How can an antibody cover exposed hydrophobic side chains when charged groups and backbone atoms, which are costly to pull away from water, lie among them? That is the problem posed by this site on a DUF3173 domain-containing protein from Lactobacillales. All structures and binding effects described here are computed predictions, not measurements.

Target sequence: MQSSVVTKEELIRMGFRPNQAKTILHEARQIMVKNGKKYWANPRLQVAPRAIIEDVILGIPLDKGDNDDCN

Starting antibody Fv: VH: QVQLQQSGPRLVRPSQTLSLTCAISGDSISNSFSIWSWIRQSPSRGLEWLGRTYYKSSWKDDYAVSVKSRITVNPDTSRNQFTLQLNSVTPEDTALYYCARFTLLDGKTLKRIWYWGQGTLVTVSS VL: QSALTQPASVSGSPGQSITISCTGTSSDVDGFAYVSWYQQHPDKAPKVLLYEVSKRPSGVSSRFSGSKSGNTASLTISGLQAEDQADYHCSSRLSKIQMVFGGGTKLTVL

Folding the sequences together gives this model.
Amino acid sequence: MQSSVVTKEELIRMGFRPNQAKTILHEARQIMVKNGKKYWANPRLQVAPRAIIEDVILGIPLDKGDNDDCN
Amino acid sequence: QVQLQQSGPRLVRPSQTLSLTCAISGDSISNSFSIWSWIRQSPSRGLEWLGRTYYKSSWKDDYAVSVKSRITVNPDTSRNQFTLQLNSVTPEDTALYYCARFTLLDGKTLKRIWYWGQGTLVTVSS
Amino acid sequence: QSALTQPASVSGSPGQSITISCTGTSSDVDGFAYVSWYQQHPDKAPKVLLYEVSKRPSGVSSRFSGSKSGNTASLTISGLQAEDQADYHCSSRLSKIQMVFGGGTKLTVL
Repeated sequence: MQSSVVTKEELIRMGFRPNQAKTILHEARQIMVKNGKKYWANPRLQVAPRAIIEDVILGIPLDKGDNDDCN
Repeated sequence: QVQLQQSGPRLVRPSQTLSLTCAISGDSISNSFSIWSWIRQSPSRGLEWLGRTYYKSSWKDDYAVSVKSRITVNPDTSRNQFTLQLNSVTPEDTALYYCARFTLLDGKTLKRIWYWGQGTLVTVSS
Repeated sequence: QSALTQPASVSGSPGQSITISCTGTSSDVDGFAYVSWYQQHPDKAPKVLLYEVSKRPSGVSSRFSGSKSGNTASLTISGLQAEDQADYHCSSRLSKIQMVFGGGTKLTVL
């Protein structure tokens, strides 16, 4: 079972550099804010919604890396 | 810098398999930040996404429901190209076929960039 | 069923501004934030004008702008020029289905 949020470490495992991962998370949170979900405007947040990252930013599901088979 | 060069036959008989190739220069087909797609265009249906392949730990593919039973998109890492195979074609498969690359990165910069091949008009006719 | 609806045609005179709409269904509310726009001249491949609703790639004129309200995205072309005469397509991702396109809009410059 995967979390509803994505961390910086998960994006780094996918192959993004640390600053790129931060940018992706920030953009995902800003999409939520622009759609009226103001909770995501909190500057202390270090995560972002998985659905936005997969469906809007990446266009593909995140590869869990540890999902060789039955995870 | 990135170029997509298409090749393949322009006339295919009904019931046969349509095969097209898209050769890539300026990028690797195994680039995990690139997605390799086929799109076609006809007067009656406009632009129609057909399917894609991409590499994330393993090769993945996704196909449009309308063609899922007949389509395969295959990567060829040794030739740095990918192919479209569409089985059991009918005249309704007559269209201008494009390959396309979508990327999340332009060098080190996060940008969403599309590159399109030149297009191949394929006629399905007896 | 999630489909993107565009007007079949629009027209305008040089120097005017025109707007082309792209409307998704209500099932697309949370997913419609990622609309792209393509320009296609006759016998040419589509060219990306806008992505992520309003972002312009390098080399695309600032005369092209985009916005979104509810389930409708809009492409606005200001200072209309003869070379803007082309077909315009929107695209989006709907319900994790890959790329889907609107029916296209033919822009005529009078």

Numbering is sequential along each chain. Antibody residues are marked VH or VL, and unmarked residues belong to the target. Each design is compared with the working design, the best so far, which is initially the starting Fv.

## Design 1

Problem: VH Ile35, in CDR-H1, rests against target Ile60. What does VH p.Ile35Pro do?

Solution: Predicted binding is reduced. Proline still meets Ile60, but the antibody shifts and VH Phe33 leaves Gly15. Proline's constrained backbone may reshape the loop.

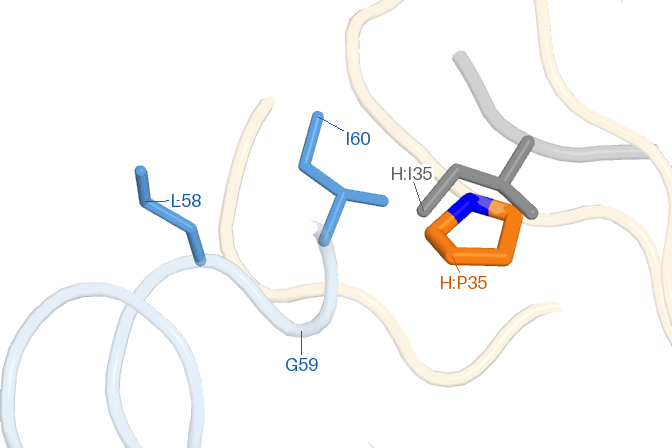
VH p.Ile35Pro beside target Ile60, with the old side chain gray, the new one orange and target residues blue. These views use one predicted model apiece and draw its polar contacts as dashes; the text follows the consensus of the predictions, so the two can differ.

## Design 2

Problem: VH Phe33 in CDR-H1 covers Gly15 and Phe16, while VH Ser57 in CDR-H2 grazes Asp63. How does VH p.Phe33His/p.Ser57Val fare?

Solution: The pair is expected to hurt. In a shifted pose, histidine keeps only Phe16, valine finds no steady partner, and VH Lys108 loses Arg17 and Gln20. Histidine's polarity may contribute, but neither mutation is tested alone.

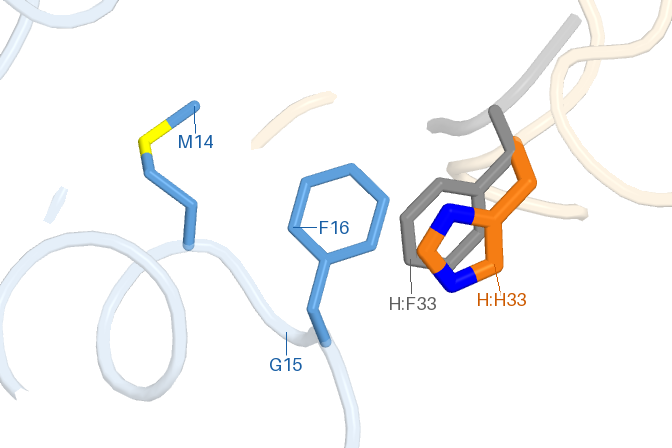
VH p.Phe33His near target Gly15 and Phe16.

## Design 3

Problem: VH Arg52 in CDR-H2 hydrogen-bonds to the Gly59 backbone. What follows from VH p.Arg52Gln?

Solution: This design is predicted to bind more weakly. Glutamine only brushes Gly59, probably lacking the reach to make the bond.

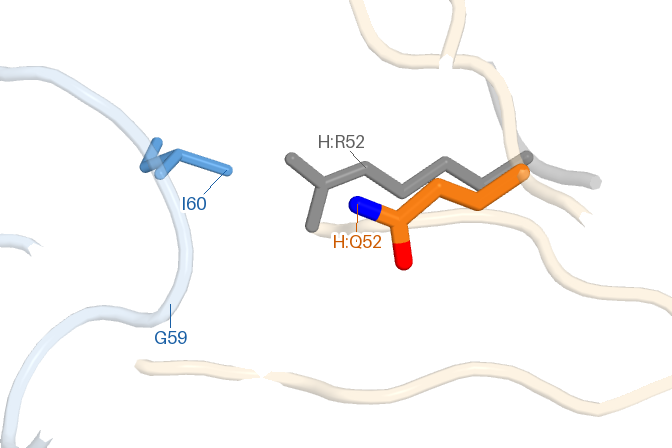
VH p.Arg52Gln beside target Gly59 and Ile60.

## Design 4

Problem: VH Arg112 in CDR-H3 lies against Ile57 and hydrogen-bonds to its backbone. What about VH p.Arg112Leu?

Solution: The mutation is computed to be unfavorable. Leucine hardly reaches Ile57, and its side chain cannot hydrogen-bond, suggesting that hydrophobicity alone is insufficient here.

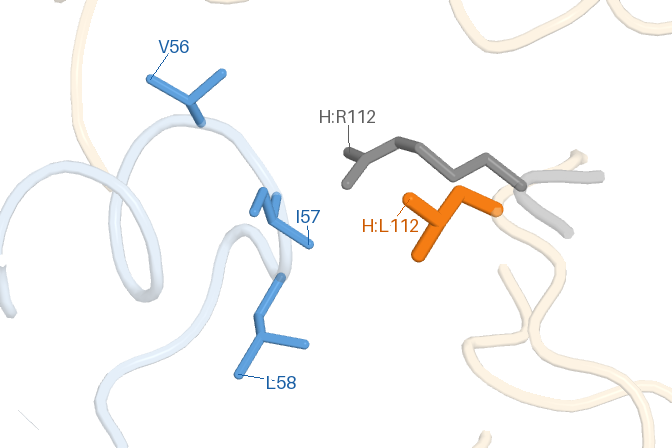
VH p.Arg112Leu near target Ile57.

## Design 5

Problem: VH Tyr54 in CDR-H2 contacts Ile60; VL Arg93 in CDR-L3 meets Gly59 and hydrogen-bonds to the Asp55 backbone. How does VH p.Tyr54Phe/VL p.Arg93His compare?

Solution: Predicted binding is essentially unchanged, and the pair is not kept. Phenylalanine retains Ile60, while histidine merely skims Val56. Unless their effects cancel, the tyrosine hydroxyl and arginine bond both seem dispensable.

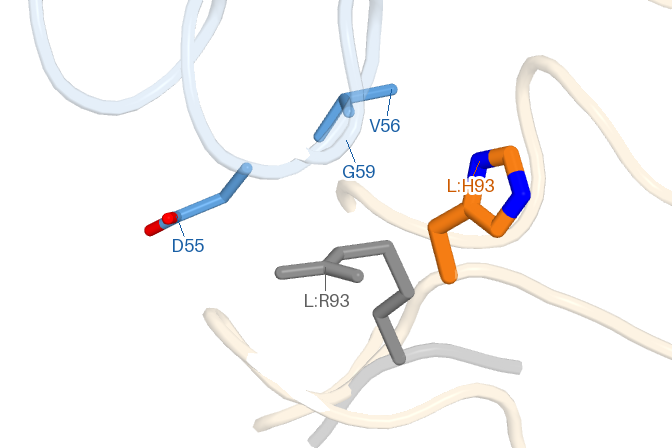
VL p.Arg93His with target Asp55, Val56 and Gly59.

## Design 6

Problem: VH Tyr54 meets Ile60, and VH Arg112 holds Ile57. What happens with VH p.Tyr54Trp/p.Arg112Asp?

Solution: Predicted binding is greatly reduced, and no reliable pose emerges. Tryptophan may crowd Ile60, or aspartate may suit the backbone oxygens around Ile57 poorly; the effects cannot be separated.

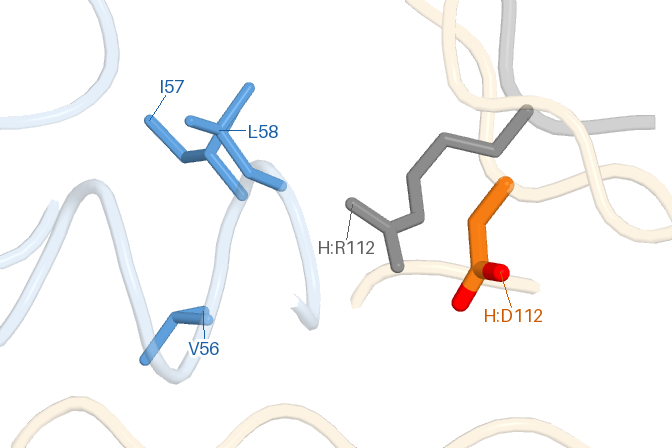
VH p.Arg112Asp overlaid on the earlier pose near target Ile57.

## Design 7

Problem: VH p.Arg52Lys puts another cation where arginine bonds to the Gly59 backbone. What is the effect?

Solution: It is inferior by the score. Lysine keeps the bond, so that contact alone cannot explain the result. Arginine's broader, flat tip may position the loop better.

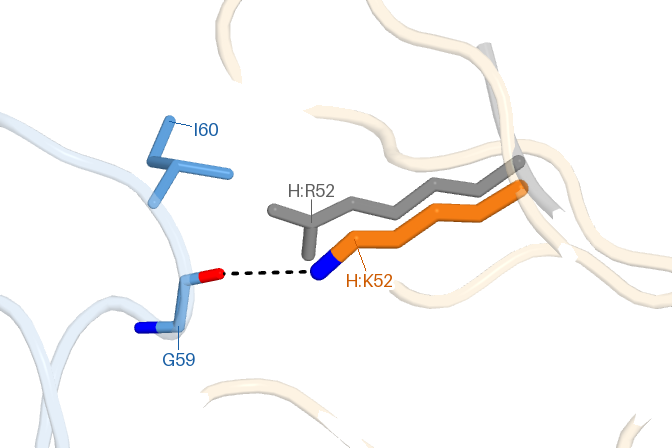
VH p.Arg52Lys facing target Gly59 and Ile60.

## Design 8

Problem: VH Leu110 in CDR-H3 nestles among Phe16, Gln20, Thr23 and Ile24. What does VH p.Leu110Thr do?

Solution: It is expected to hurt badly, and the antibody cannot be placed confidently. Threonine is probably too short and polar to fill this partly hydrophobic patch.

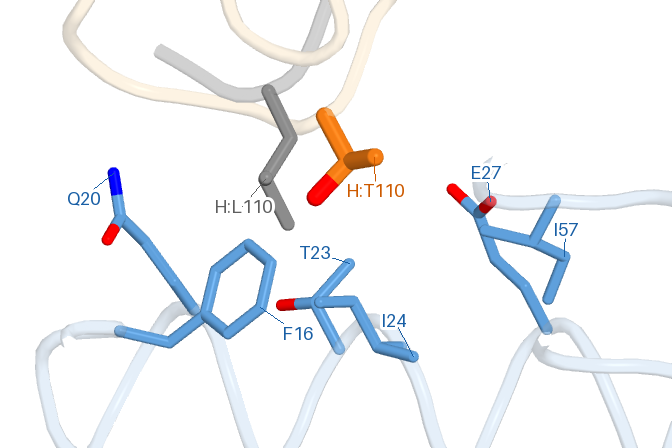
VH p.Leu110Thr among target Phe16, Gln20, Thr23 and Ile24.

## Design 9

Problem: VH Lys56 in CDR-H2 leans on Met14. How does VH p.Lys56Asp fare?

Solution: The reversal is computed to be strongly unfavorable, leaving the pose uncertain. Aspartate lacks lysine's long hydrocarbon stem and may also repel nearby Asp63.

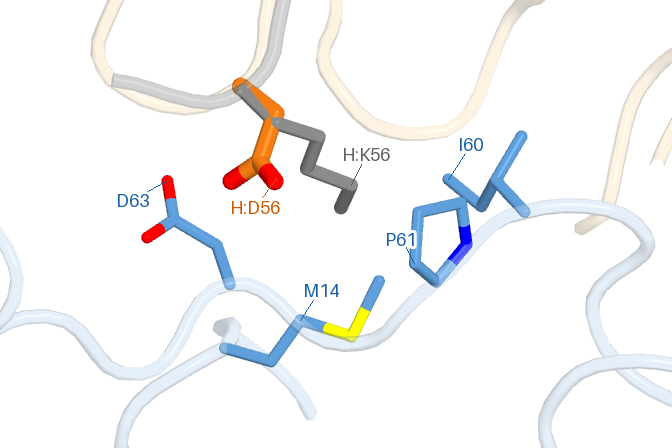
VH p.Lys56Asp overlaid on the earlier pose near target Met14 and Asp63.

## Design 10

Problem: In CDR-H3, VH Leu104 contacts Phe16 and Leu58, and VH Arg112 holds Ile57. What about VH p.Leu104Tyr/p.Arg112Ile?

Solution: This design is predicted to bind far more weakly, with no dependable pose. Tyrosine's bulk, isoleucine's inability to replace the hydrogen bond, or both could be responsible.

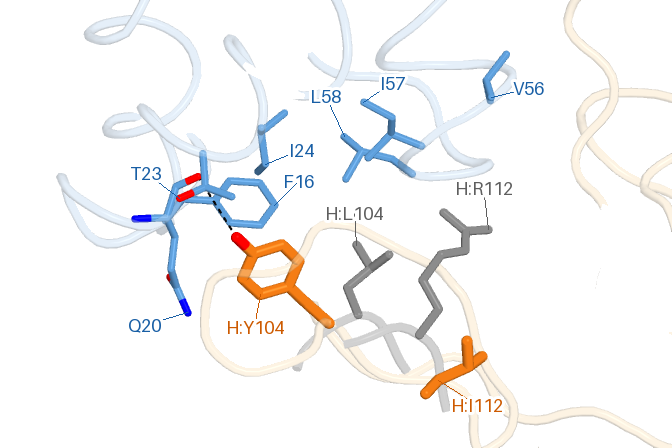
VH p.Leu104Tyr/p.Arg112Ile with target Phe16, Ile57 and Leu58.

## Design 11

Problem: VL Tyr34 in CDR-L1 lies over Val56 and Ile57. What follows from VL p.Tyr34Ile?

Solution: Predicted binding is about the same, so the working design stays. Isoleucine keeps only Val56, which VL Glu52 now also meets, perhaps offsetting the loss.

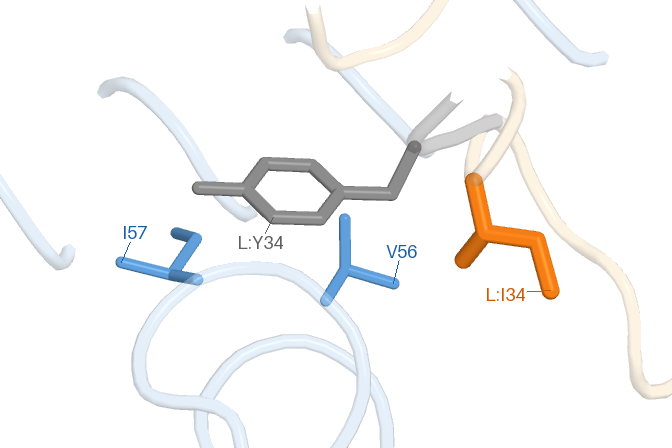
VL p.Tyr34Ile beside target Val56 and Ile57.

## Design 12

Problem: VH p.Ile35Tyr puts an aromatic ring where isoleucine meets Ile60. How does it compare?

Solution: It is far inferior by the score. No trustworthy pose results, possibly because the ring needs more room than this position offers.

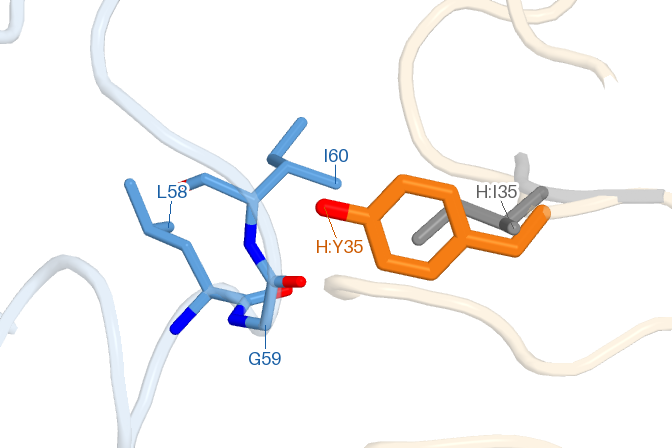
VH p.Ile35Tyr overlaid on the earlier pose near target Ile60.

## Design 13

Problem: VH Phe33 covers Gly15 and Phe16, and VH Ser57 grazes Asp63. What does VH p.Phe33Asn/p.Ser57Thr do?

Solution: Predicted binding is reduced. Asparagine only skims Phe16 and Gln20, threonine brushes Met14, and VH Lys108 again loses its partners. As in design 2, losing the phenyl ring is a plausible but unisolated cause.

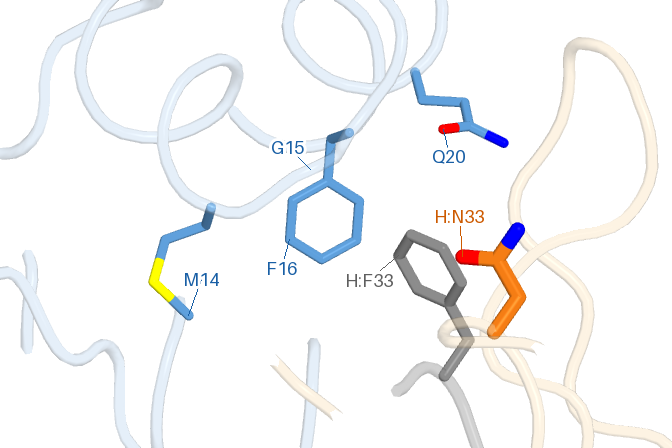
VH p.Phe33Asn with target Gly15, Phe16 and Gln20.

## Design 14

Problem: VL Ala33 in CDR-L1 lightly touches Ile31. What happens with VL p.Ala33Asp?

Solution: The mutation is expected to hurt. Aspartate makes only glancing contact with Ile31 and Asn35, so its charge may lose water without gaining a partner.

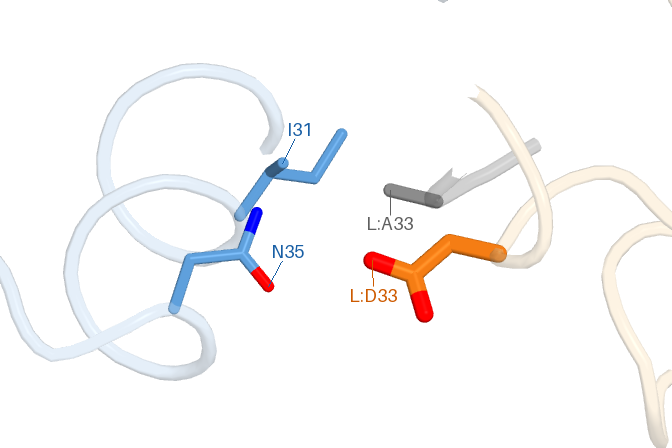
VL p.Ala33Asp near target Ile31 and Asn35.

## Design 15

Problem: VH p.Arg52Asn substitutes a small amide for the arginine bonded to Gly59. What is the effect?

Solution: Predicted binding is sharply reduced, and the pose is unresolved. Alongside glutamine and lysine, this suggests that both length and arginine's particular tip matter.

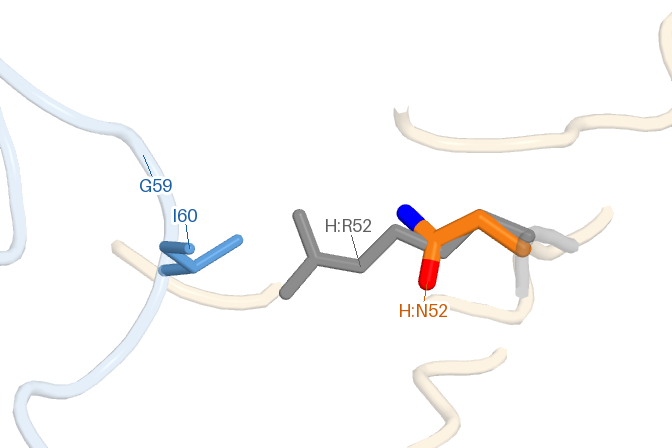
VH p.Arg52Asn near target Gly59 and Ile60.

## Design 16

Problem: VL Lys96 in CDR-L3 lies against Asp55 and forms a salt bridge with it. How does VL p.Lys96Ser fare?

Solution: It is predicted to bind more tightly and becomes the working design. Serine contacts Glu54, Asp55 and Ile60, and its backbone hydrogen-bonds to Asp55, while VL Arg93 loses its bond there. A smaller residue probably lets the loop settle closer, outweighing the salt bridge.

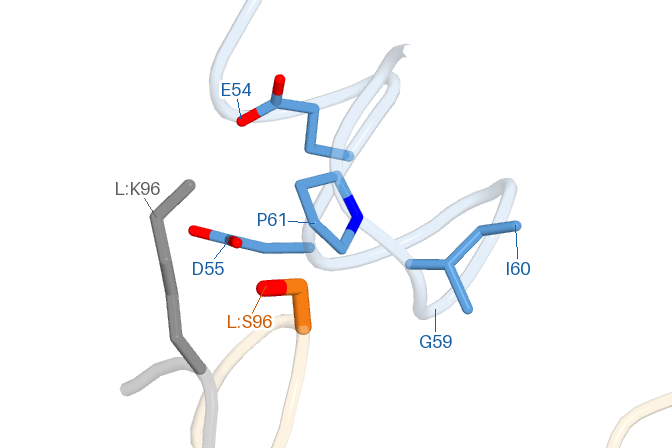
VL p.Lys96Ser near target Glu54, Asp55 and Ile60, with the old binder overlaid on the new pose.

## Design 17

Problem: VH Leu105 in CDR-H3 brushes Phe16 and Gln20. What follows from VH p.Leu105Phe?

Solution: It is computed to be strongly unfavorable. The ring presses against Phe16, Gln20 and Ile24, but VH Leu110 loses Phe16 and the VH Lys108 backbone loses its bond to Gln20. The added bulk seems to displace useful neighbors.

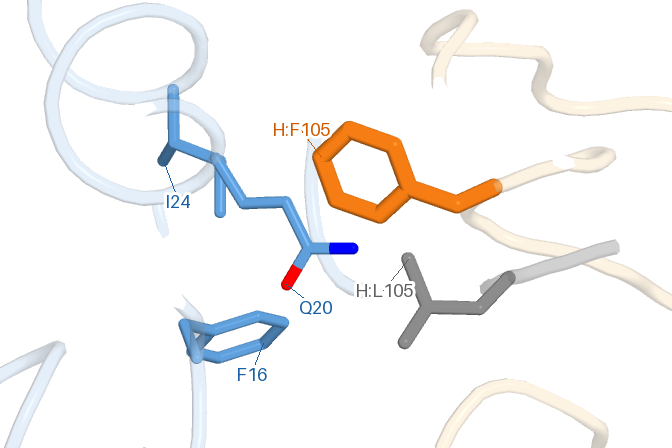
VH p.Leu105Phe with target Phe16, Gln20 and Ile24.

## Design 18

Problem: VH Ser58 in CDR-H2 has no steady target partner, and VL Ser95 in CDR-L3 grazes Asp55. What about VH p.Ser58Arg/VL p.Ser95Asn?

Solution: Predicted binding is improved, and both mutations join the working design. Arginine just reaches Asp66, while asparagine still only grazes Asp55. Charge attraction may contribute, but these faint contacts explain little, and neither mutation can be credited alone.

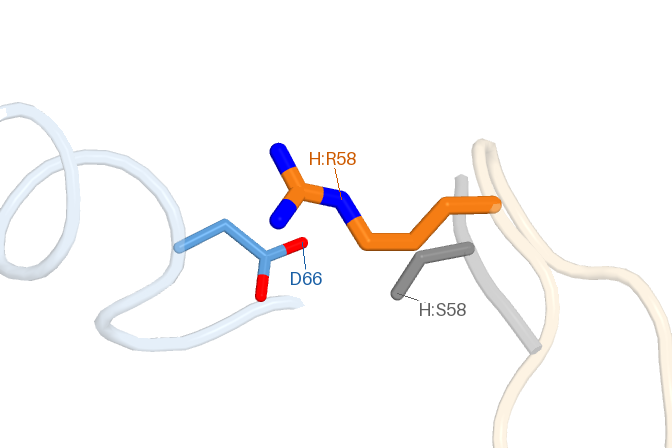
VH p.Ser58Arg near target Asp66.

## The resulting antibody

The best design carries VH p.Ser58Arg/VL p.Ser95Asn/VL p.Lys96Ser. It is far superior to the start by the score, and its interface is predicted with moderate confidence.

Final sequence: VH: QVQLQQSGPRLVRPSQTLSLTCAISGDSISNSFSIWSWIRQSPSRGLEWLGRTYYKSRWKDDYAVSVKSRITVNPDTSRNQFTLQLNSVTPEDTALYYCARFTLLDGKTLKRIWYWGQGTLVTVSS VL: QSALTQPASVSGSPGQSITISCTGTSSDVDGFAYVSWYQQHPDKAPKVLLYEVSKRPSGVSSRFSGSKSGNTASLTISGLQAEDQADYHCSSRLNSIQMVFGGGTKLTVL

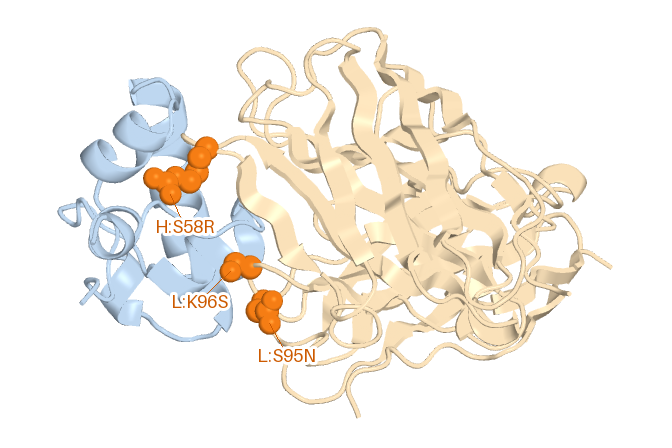
The final complex, with the target pale blue, the antibody pale orange and mutated side chains as orange spheres.

In this model, VH Lys60 forms a salt bridge with Asp66, VL Phe32 lies against Ile31, Met32, Asn35 and Ile52, and VL Tyr34 hydrogen-bonds to Glu27. VH Arg112 still contacts Ile57, although without its hydrogen bond.

The predictions favor hydrophobic side chains of fitting size: VH Ile35 against Ile60, VH Leu110 against Ile24 and, on evidence from paired mutations only, VH Phe33 over Phe16 and VH Leu104 against Leu58. Around them they favor long, positive side chains, with VH Arg52 reaching the Gly59 backbone, VH Lys56 at Met14 and VH Arg112 at Ile57. Near Asp55, they prefer a small serine to lysine at VL 96, while VL 34 tolerates isoleucine.

They disfavor aspartate at VH 56 or VL 33, proline at VH 35, shorter residues at VH 52, 110 or 112, and aromatic bulk at VH 35 or 105, even where a larger side chain gains contacts of its own.